A Nanobody Against a DUF4314 Domain-Containing Protein from Spirochaetota

The target is a DUF4314 domain-containing protein from Spirochaetota, and the binder is a nanobody. Residues are numbered sequentially along each chain as shown.

Target sequence: MDYECDSTLAELKKRFPAGALVELVKMEDGDSPPMGAKGEVLHVDALGTVHVLWETGSTLGIIPSVDEIRLVSEAQGGGNG
Starting nanobody: QVQLQESGGGLVQSGGSLRLSCAASRNDIPIYRMGWYRQAPGNQRELVASIYLDGFPSYVDSVKGRFTISRDIAENTVYLQMNSLNPEDTAVYYCKGSVVEGGKRQSYWGKGTQVTVSS

Structure prediction before any mutation:
Amino acid sequence: MDYECDSTLAELKKRFPAGALVELVKMEDGDSPPMGAKGEVLHVDALGTVHVLWETGSTLGIIPSVDEIRLVSEAQGGGNG
Amino acid sequence: QVQLQESGGGLVQSGGSLRLSCAASRNDIPIYRMGWYRQAPGNQRELVASIYLDGFPSYVDSVKGRFTISRDIAENTVYLQMNSLNPEDTAVYYCKGSVVEGGKRQSYWGKGTQVTVSS
Repeated sequence: MDYECDSTLAELKKRFPAGALVELVKMEDGDSPPMGAKGEVLHVDALGTVHVLWETGSTLGIIPSVDEIRLVSEAQGGGNG
Repeated sequence: QVQLQESGGGLVQSGGSLRLSCAASRNDIPIYRMGWYRQAPGNQRELVASIYLDGFPSYVDSVKGRFTISRDIAENTVYLQMNSLNPEDTAVYYCKGSVVEGGKRQSYWGKGTQVTVSS
């Protein structure tokens, strides 16, 4: 499967529901929270942006094609939580 | 490359209103986030408000309830409606547009527009 927009979006929403706790792994943006910052998912929009309220107060969103976050439970070795 | 052009700045009395506009020159790459930043003399440039392509806005606390960011996707333009202005809002206001190019986040800035609020 090269591309299935609805399937990919559904997978993002399933993995990152509102209230999920995440950790910032990669973002190259002047407004970025520090790497390792914790945040709570606000929602995943129809364009696939994962909107997060970061512990710094930022709401800078995650663009999955270029940024990386992980669920807090995944910080314990690939989802053993 | 994205070129950004701000307009709408000027001199206004305390309690007044201004509306800033920022037009982007390019419509072939989505500008996933547009925003307004400001810089007063001797201070660092600070975020004021931003808005994502889906219309999701964000504001710093000092402007909540007074400023409203909005976006016209078809015209590649972002607006900042500034109400109840006070002298502390005096600054050069810069537009920022963010895109994904070559697998990386890239940001472009306008040249700025002066807002001066007299007491």

Structures and outcomes alike were computed with a prediction model, not measured, and real binding may differ.

1. The first candidate carried a single mutation in CDR3, Val100→Leu, and was compared with the starting design, the first incumbent. What it did to predicted binding was to reduce it, so the incumbent stayed. In the incumbent, the binder's Val100 lay against Ile63 and Val66 of the target, a small hydrophobic contact. The model could not place Leu100 dependably, so its new contacts are unknown. Leucine is just as greasy but larger, and the extra bulk may have fitted poorly here.

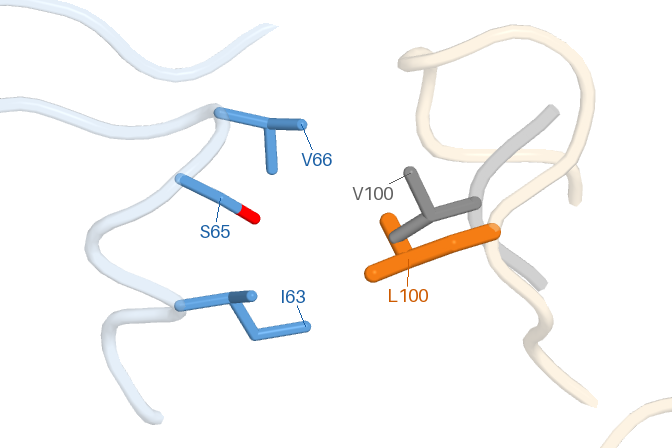
Val100→Leu near target residues Ile63, Ser65 and Val66, with the old side chain in gray, the new one in orange and the target's residues in blue. In every panel, a dashed line is a polar contact in that particular model; the text counts only contacts that most of the models share.

2. The next candidate combined Tyr52→Gln + Asp54→Thr in CDR2 with Gly103→Met in CDR3. Under these mutations the interface was predicted to become far weaker, and the incumbent was kept. Tyr52 had rested on the target's Thr49, His51 and Gly61, and its side chain had hydrogen-bonded to the backbone of Gly61. Asp54 had sat against the target's Asp45, two negative charges close together, while Gly103 only grazed target Val66. None of the replacements could be placed with confidence. Loss of the aromatic ring at 52 may have contributed, but the three mutations cannot be separated.

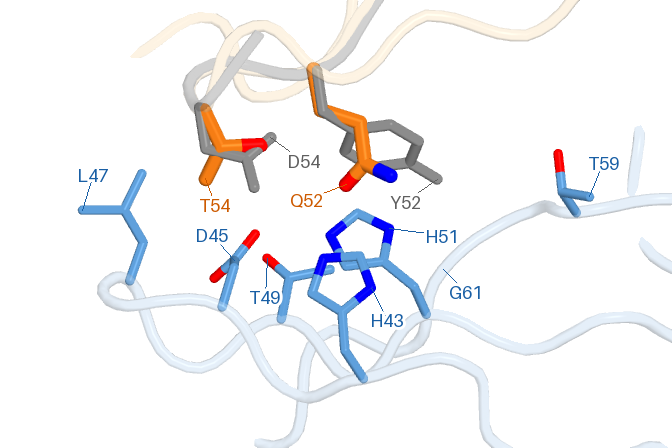
Tyr52→Gln and Asp54→Thr, laid onto the earlier design's pose, near target residues Asp45, Thr49, His51 and Gly61.

3. Asp54→Phe + Phe56→Asn in CDR2 were joined with Arg105→Gly in CDR3. The candidate was computed to be strongly affinity-lowering, and the incumbent remained in place. Phe56 had covered the target's Leu42, His43 and His51. Arg105 had formed salt bridges with the target's Asp29 and Asp67, touched Met27, and hydrogen-bonded through its side chain to the backbone of Gly61. No reliable pose emerged for the new residues. Glycine has no side chain to replace the arginine's charge, and asparagine lacks phenylalanine's hydrophobic ring; either loss could have mattered.

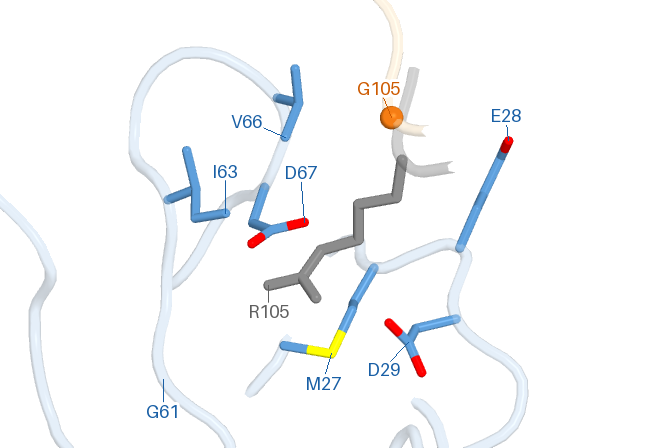
Arg105→Gly, laid onto the earlier design's pose, near target residues Met27, Asp29, Gly61 and Asp67.

4. Tyr32→Trp in CDR1 was tested together with Tyr52→His + Asp54→Gly in CDR2. Set against the incumbent, the candidate's predicted binding was inferior, and it was not carried forward. Trp32 still lay on the target's Ile63, as Tyr32 had. His52 kept its contacts with target His51 and Gly61, including the hydrogen bond to the Gly61 backbone, but lost Thr49. Gly54 removed the negative charge beside target Asp45 and left only slight contact with Asp45 and Leu47. Arg105 also gained contact with target Glu28. The smaller side chains at 52 and 54 may have left the surface less well covered, though no single mutation can be blamed.

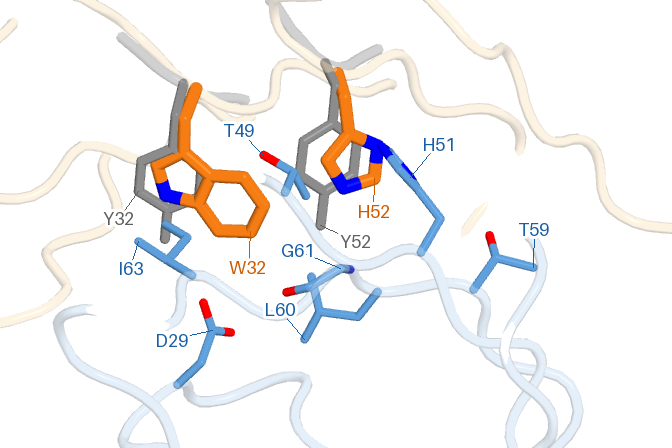
Tyr52→His and Tyr32→Trp near target residues Thr49, His51, Gly61 and Ile63.

5. Arg105→Ser, in CDR3, was then examined alone. With it applied, binding was presumably reduced, and the incumbent held. Arg105 had bridged the target's Asp29 and Asp67 and reached the Gly61 backbone. Serine could not be placed confidently. It is polar but short and uncharged, so the probable cost was the loss of positive charge facing two acidic residues.

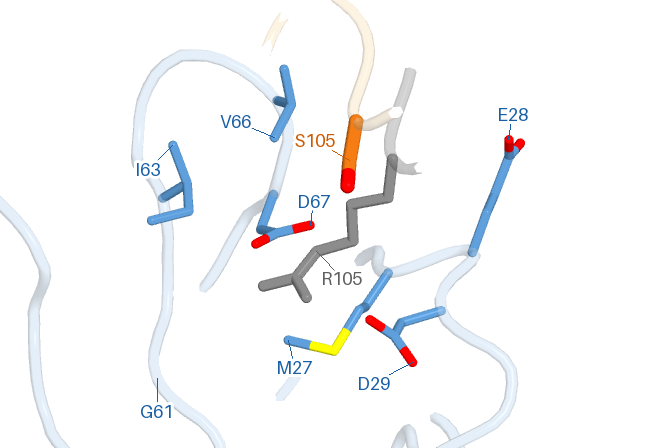
Arg105→Ser near target residues Met27, Asp29, Gly61 and Asp67.

6. Arg33→Gly, in CDR1, was also made alone. Its effect on predicted binding was a reduction, and the incumbent was retained. Arg33 had made a salt bridge with the target's Asp31 and rested against Leu60. Glycine's position was uncertain, but it has no side chain with which to provide either interaction, which plausibly explains the result.

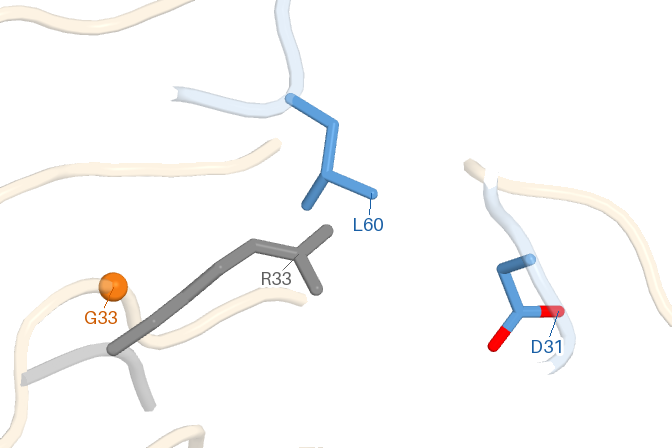
Arg33→Gly near target residues Asp31 and Leu60.

7. Tyr32→Phe in CDR1, Asp54→Thr in CDR2 and Gly103→Ser in CDR3 were introduced together. Under these mutations the interface was predicted to become stronger, and the candidate became the new incumbent. Phe32 kept the contact with target Ile63 without tyrosine's hydroxyl. Thr54 formed a hydrogen bond to the target's Asp45 and also touched Leu47, where Asp54 had placed like charge beside Asp45. Ser103 still only grazed target Val66, and Tyr52 lost its packing on Gly61 but not its hydrogen bond there. Relief of the charge repulsion at 54 is a reasonable explanation, although the shares of the three mutations are unknown.

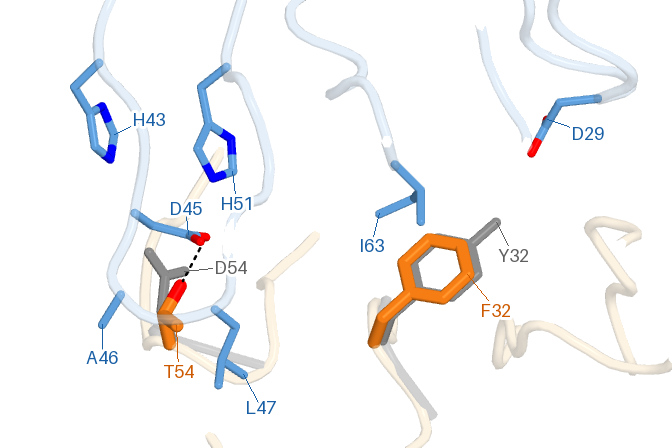
Asp54→Thr and Tyr32→Phe near target residues Asp45, Leu47 and Ile63.

8. Tyr52→Phe, in CDR2, tested the tyrosine's hydroxyl almost in isolation. The variant was computed to be strongly affinity-lowering, and the incumbent stayed. Tyr52 had lain on target Thr49 and His51 while its side chain hydrogen-bonded to the Gly61 backbone. Phe52 had no trustworthy pose. Since phenylalanine keeps the ring but lacks the hydroxyl, the lost hydrogen bond is the likeliest reason.

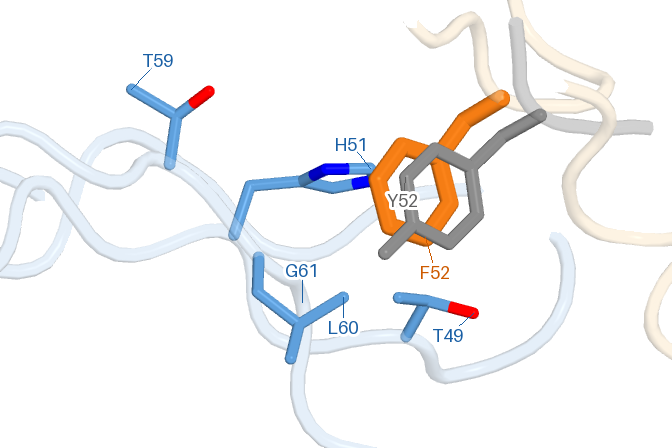
Tyr52→Phe near target residues Thr49, His51 and Gly61.

9. Tyr52→Trp + Phe56→Tyr in CDR2 were paired with Ser103→Asn in CDR3. Compared with the incumbent, the candidate was predicted to bind less well, and it was set aside. Trp52 covered the target's Thr49, His51, Leu60 and Gly61, a broader contact, but no longer hydrogen-bonded to the Gly61 backbone. Tyr56 kept His43 and His51 but lost Leu42. Asn103 grazed target Val66 as before, and Val100 gained contact with Ile63. More surface at 52 may not have repaid the missing hydrogen bond, though the other mutations could also have contributed.

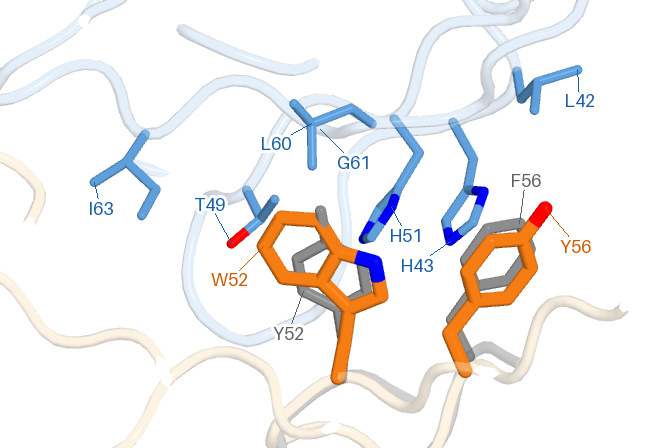
Tyr52→Trp and Phe56→Tyr near target residues Leu42, His43, His51 and Gly61.

10. Lys96→Asn, in CDR3, came next as a lone mutation. With it applied, binding was presumably maintained at about the same level, and the incumbent was not replaced. Lys96 had formed salt bridges with the target's Asp29 and Asp31, while Asn96 held no steady contact. The lysine's charge therefore seemed dispensable, perhaps because Arg33 and Arg105 already supplied positive charge to this acidic patch.

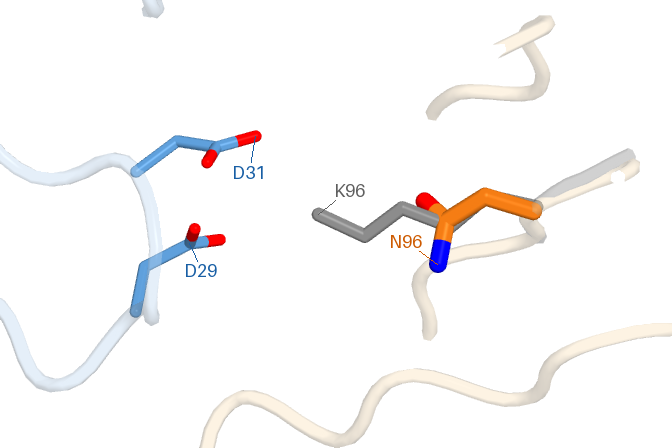
Lys96→Asn near target residues Asp29 and Asp31.

11. Thr54→Ser + Ser58→Asn in CDR2 were combined with Ser107→Asn in CDR3. The effect on predicted binding was a large reduction, and the incumbent was kept. Ser54 preserved the hydrogen bond to target Asp45 but lost contact with Leu47, consistent with its missing methyl group. Asn58 retained the hydrogen bond to target Thr59, and Asn107 only brushed Asp29, as Ser107 had. These modest differences do not account for so large a drop.

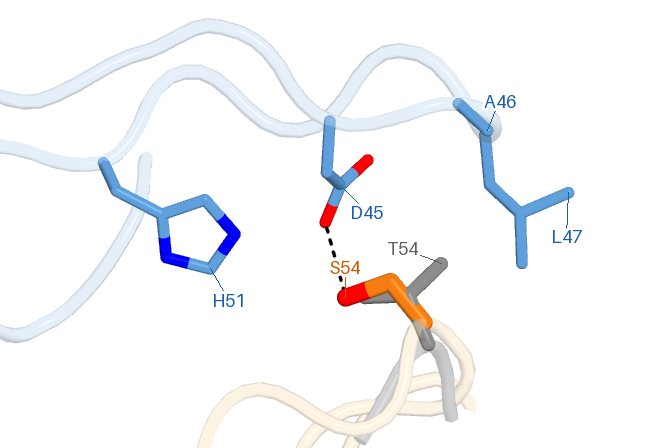
Thr54→Ser near target residues Asp45 and Leu47.

12. Pro57→Thr changed a CDR2 residue that had no steady contact with the target. Under this mutation the interface was predicted to become stronger, and the candidate became the incumbent. Thr57 did not touch the target either, but neighboring Phe56 gained contact with target Thr59. Proline restricts the backbone more than threonine does, so the benefit may have come indirectly, through a small adjustment of the loop.

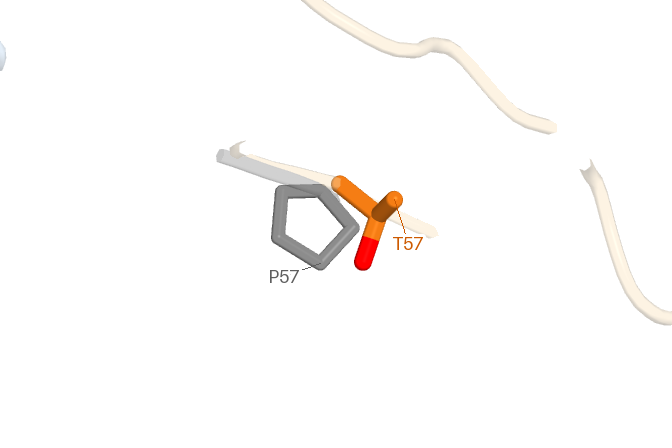
Pro57→Thr, with no target residue close enough to be drawn.

13. Leu53→Ile in CDR2 was joined with Lys96→Ser + Gly102→Asn in CDR3. The candidate was computed to be affinity-enhancing and replaced the incumbent. The contacts do not show why. Ile53 touched target Leu47 more lightly than Leu53 had, Ser96 gave up the salt bridges with Asp29 and Asp31, and position 102 had no steady contact before or after. Arg33 also lost its salt bridge with target Asp31. The result does agree with the earlier sign that Lys96 was not essential.

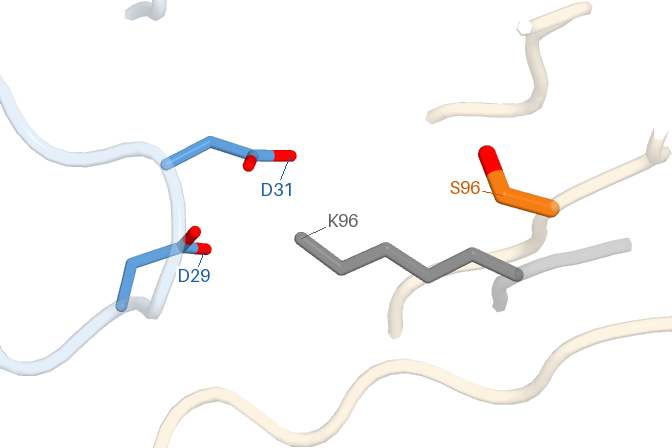
Lys96→Ser near target residues Asp29 and Asp31.

14. Phe32→Trp, in CDR1, was made alone. Against the incumbent, its predicted binding was far inferior, and the incumbent stayed. Trp32 still lay on the target's Ile63, and Val100 gained contact with the same residue, so the listed contacts do not reveal the problem. Tryptophan's greater bulk may have been poorly accommodated.

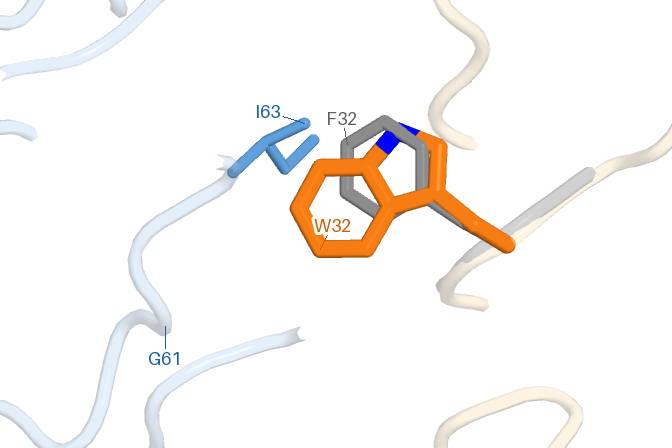
Phe32→Trp near target residues Gly61 and Ile63.

15. Phe32→Lys in CDR1 accompanied Tyr52→His + Phe56→Asn in CDR2. With all three applied, binding was presumably much reduced, and the incumbent was unchanged. Phe32 had covered target Ile63, Tyr52 had held Thr49, His51 and the Gly61 backbone, and Phe56 had spanned Leu42, His43, His51 and Thr59. None of the new side chains had a dependable position. Replacing hydrophobic rings with charged or polar groups probably suited this surface poorly, but the individual costs remain unresolved.

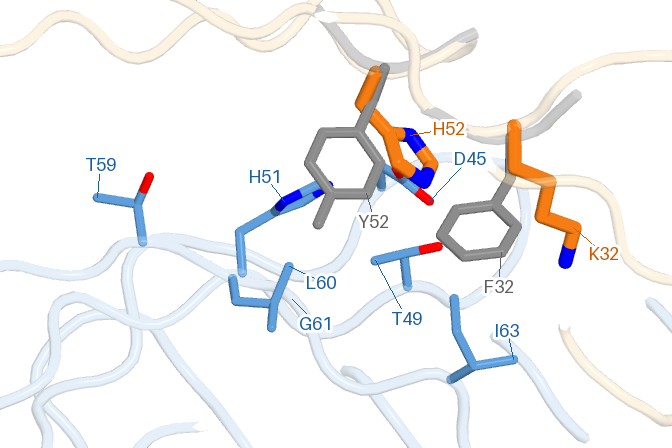
Tyr52→His and Phe32→Lys, laid onto the earlier design's pose, near target residues Thr49, His51, Gly61 and Ile63.

16. Tyr52→Leu, in CDR2, was tried by itself. It was predicted to reduce binding greatly, and the incumbent was retained. Leu52 could not be placed reliably. Leucine is hydrophobic but has neither tyrosine's ring against target Thr49 and His51 nor a hydroxyl for the Gly61 backbone, so both losses may have counted.

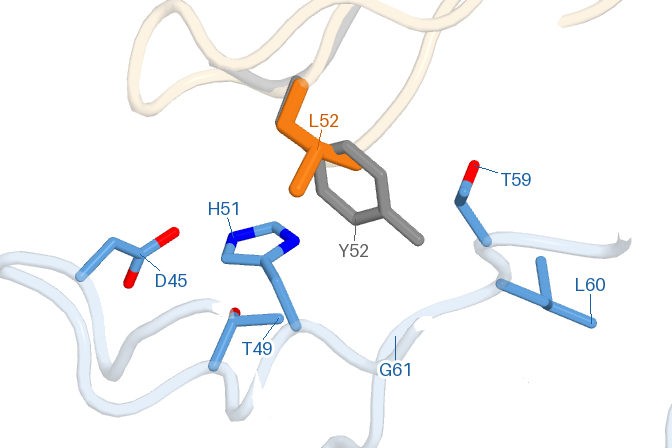
Tyr52→Leu, laid onto the earlier design's pose, near target residues Thr49, His51 and Gly61.

17. Phe32→Thr, in CDR1, was another lone mutation. Under it the interface was predicted to become far weaker, and the incumbent held. Phe32 had rested on target Ile63; the pose of Thr32 was unclear. Threonine is smaller and more polar, and probably could not replace the ring's hydrophobic contact.

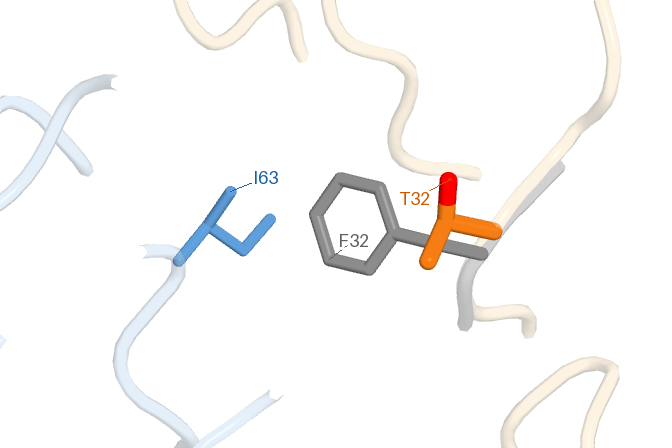
Phe32→Thr near target residue Ile63.

18. Phe32→His + Arg33→His in CDR1 were combined with Thr54→His in CDR2. The candidate was computed to be strongly affinity-lowering, and the incumbent remained. The original residues had contacted target Ile63, Leu60, and Asp45 with Leu47, respectively, with Thr54 hydrogen-bonding to Asp45. No histidine was confidently placed. Histidine is more polar than phenylalanine and bulkier than threonine, which may have hurt at 32 and 54, but the contributions cannot be divided.

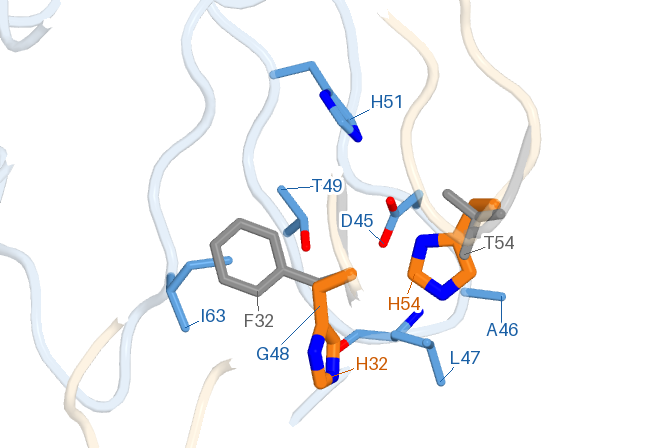
Thr54→His and Phe32→His, laid onto the earlier design's pose, near target residues Asp45, Leu47 and Ile63.

The overall best was thus the candidate from paragraph 13. It carried Tyr32→Phe, Leu53→Ile, Asp54→Thr, Pro57→Thr, Lys96→Ser, Gly102→Asn and Gly103→Ser, and its predicted binding was far better than the starting design's.

Final nanobody: QVQLQESGGGLVQSGGSLRLSCAASRNDIPIFRMGWYRQAPGNQRELVASIYITGFTSYVDSVKGRFTISRDIAENTVYLQMNSLNPEDTAVYYCSGSVVENSKRQSYWGKGTQVTVSS

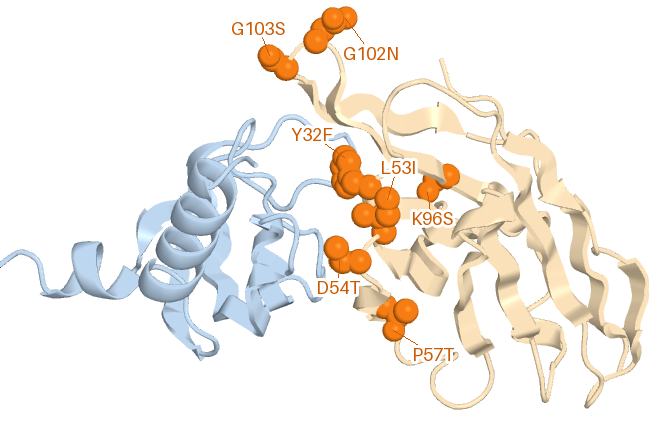
The whole final complex, with the target in pale blue, the binder in pale orange and the side chains that differ from the start shown as orange spheres.

What this target wants from a binder

The predictions favor tyrosine at binder position 52, where the ring meets target Thr49 and His51 and the hydroxyl can serve the Gly61 backbone. Phenylalanine and leucine each failed there alone; glutamine, histidine and tryptophan appeared only in weaker combinations. Position 32 favors phenylalanine against target Ile63: tryptophan and threonine alone were much worse, although the gain from tyrosine to phenylalanine came alongside other mutations.

Arginine is favored at 105, facing target Asp29 and Asp67, and at 33, where contact with Leu60 persisted even after the salt bridge to Asp31 was lost. Positive charge was not equally valuable everywhere, since Lys96 could be replaced without predicted loss. The framework residues Tyr37 and Arg45 also engaged target Asp31 in the final model, but neither was ever varied.

At 54, threonine beside target Asp45 and Leu47 looks suitable, and a negative charge there is best avoided, though every test of this position included other mutations. Phenylalanine at 56 covers the patch from Leu42 to His51, and its replacements were likewise tested only in company. Valine suits position 100 better than leucine. Finally, Pro57→Thr suggests that a residue without target contact can still matter, perhaps by shaping the loop that carries its neighbors.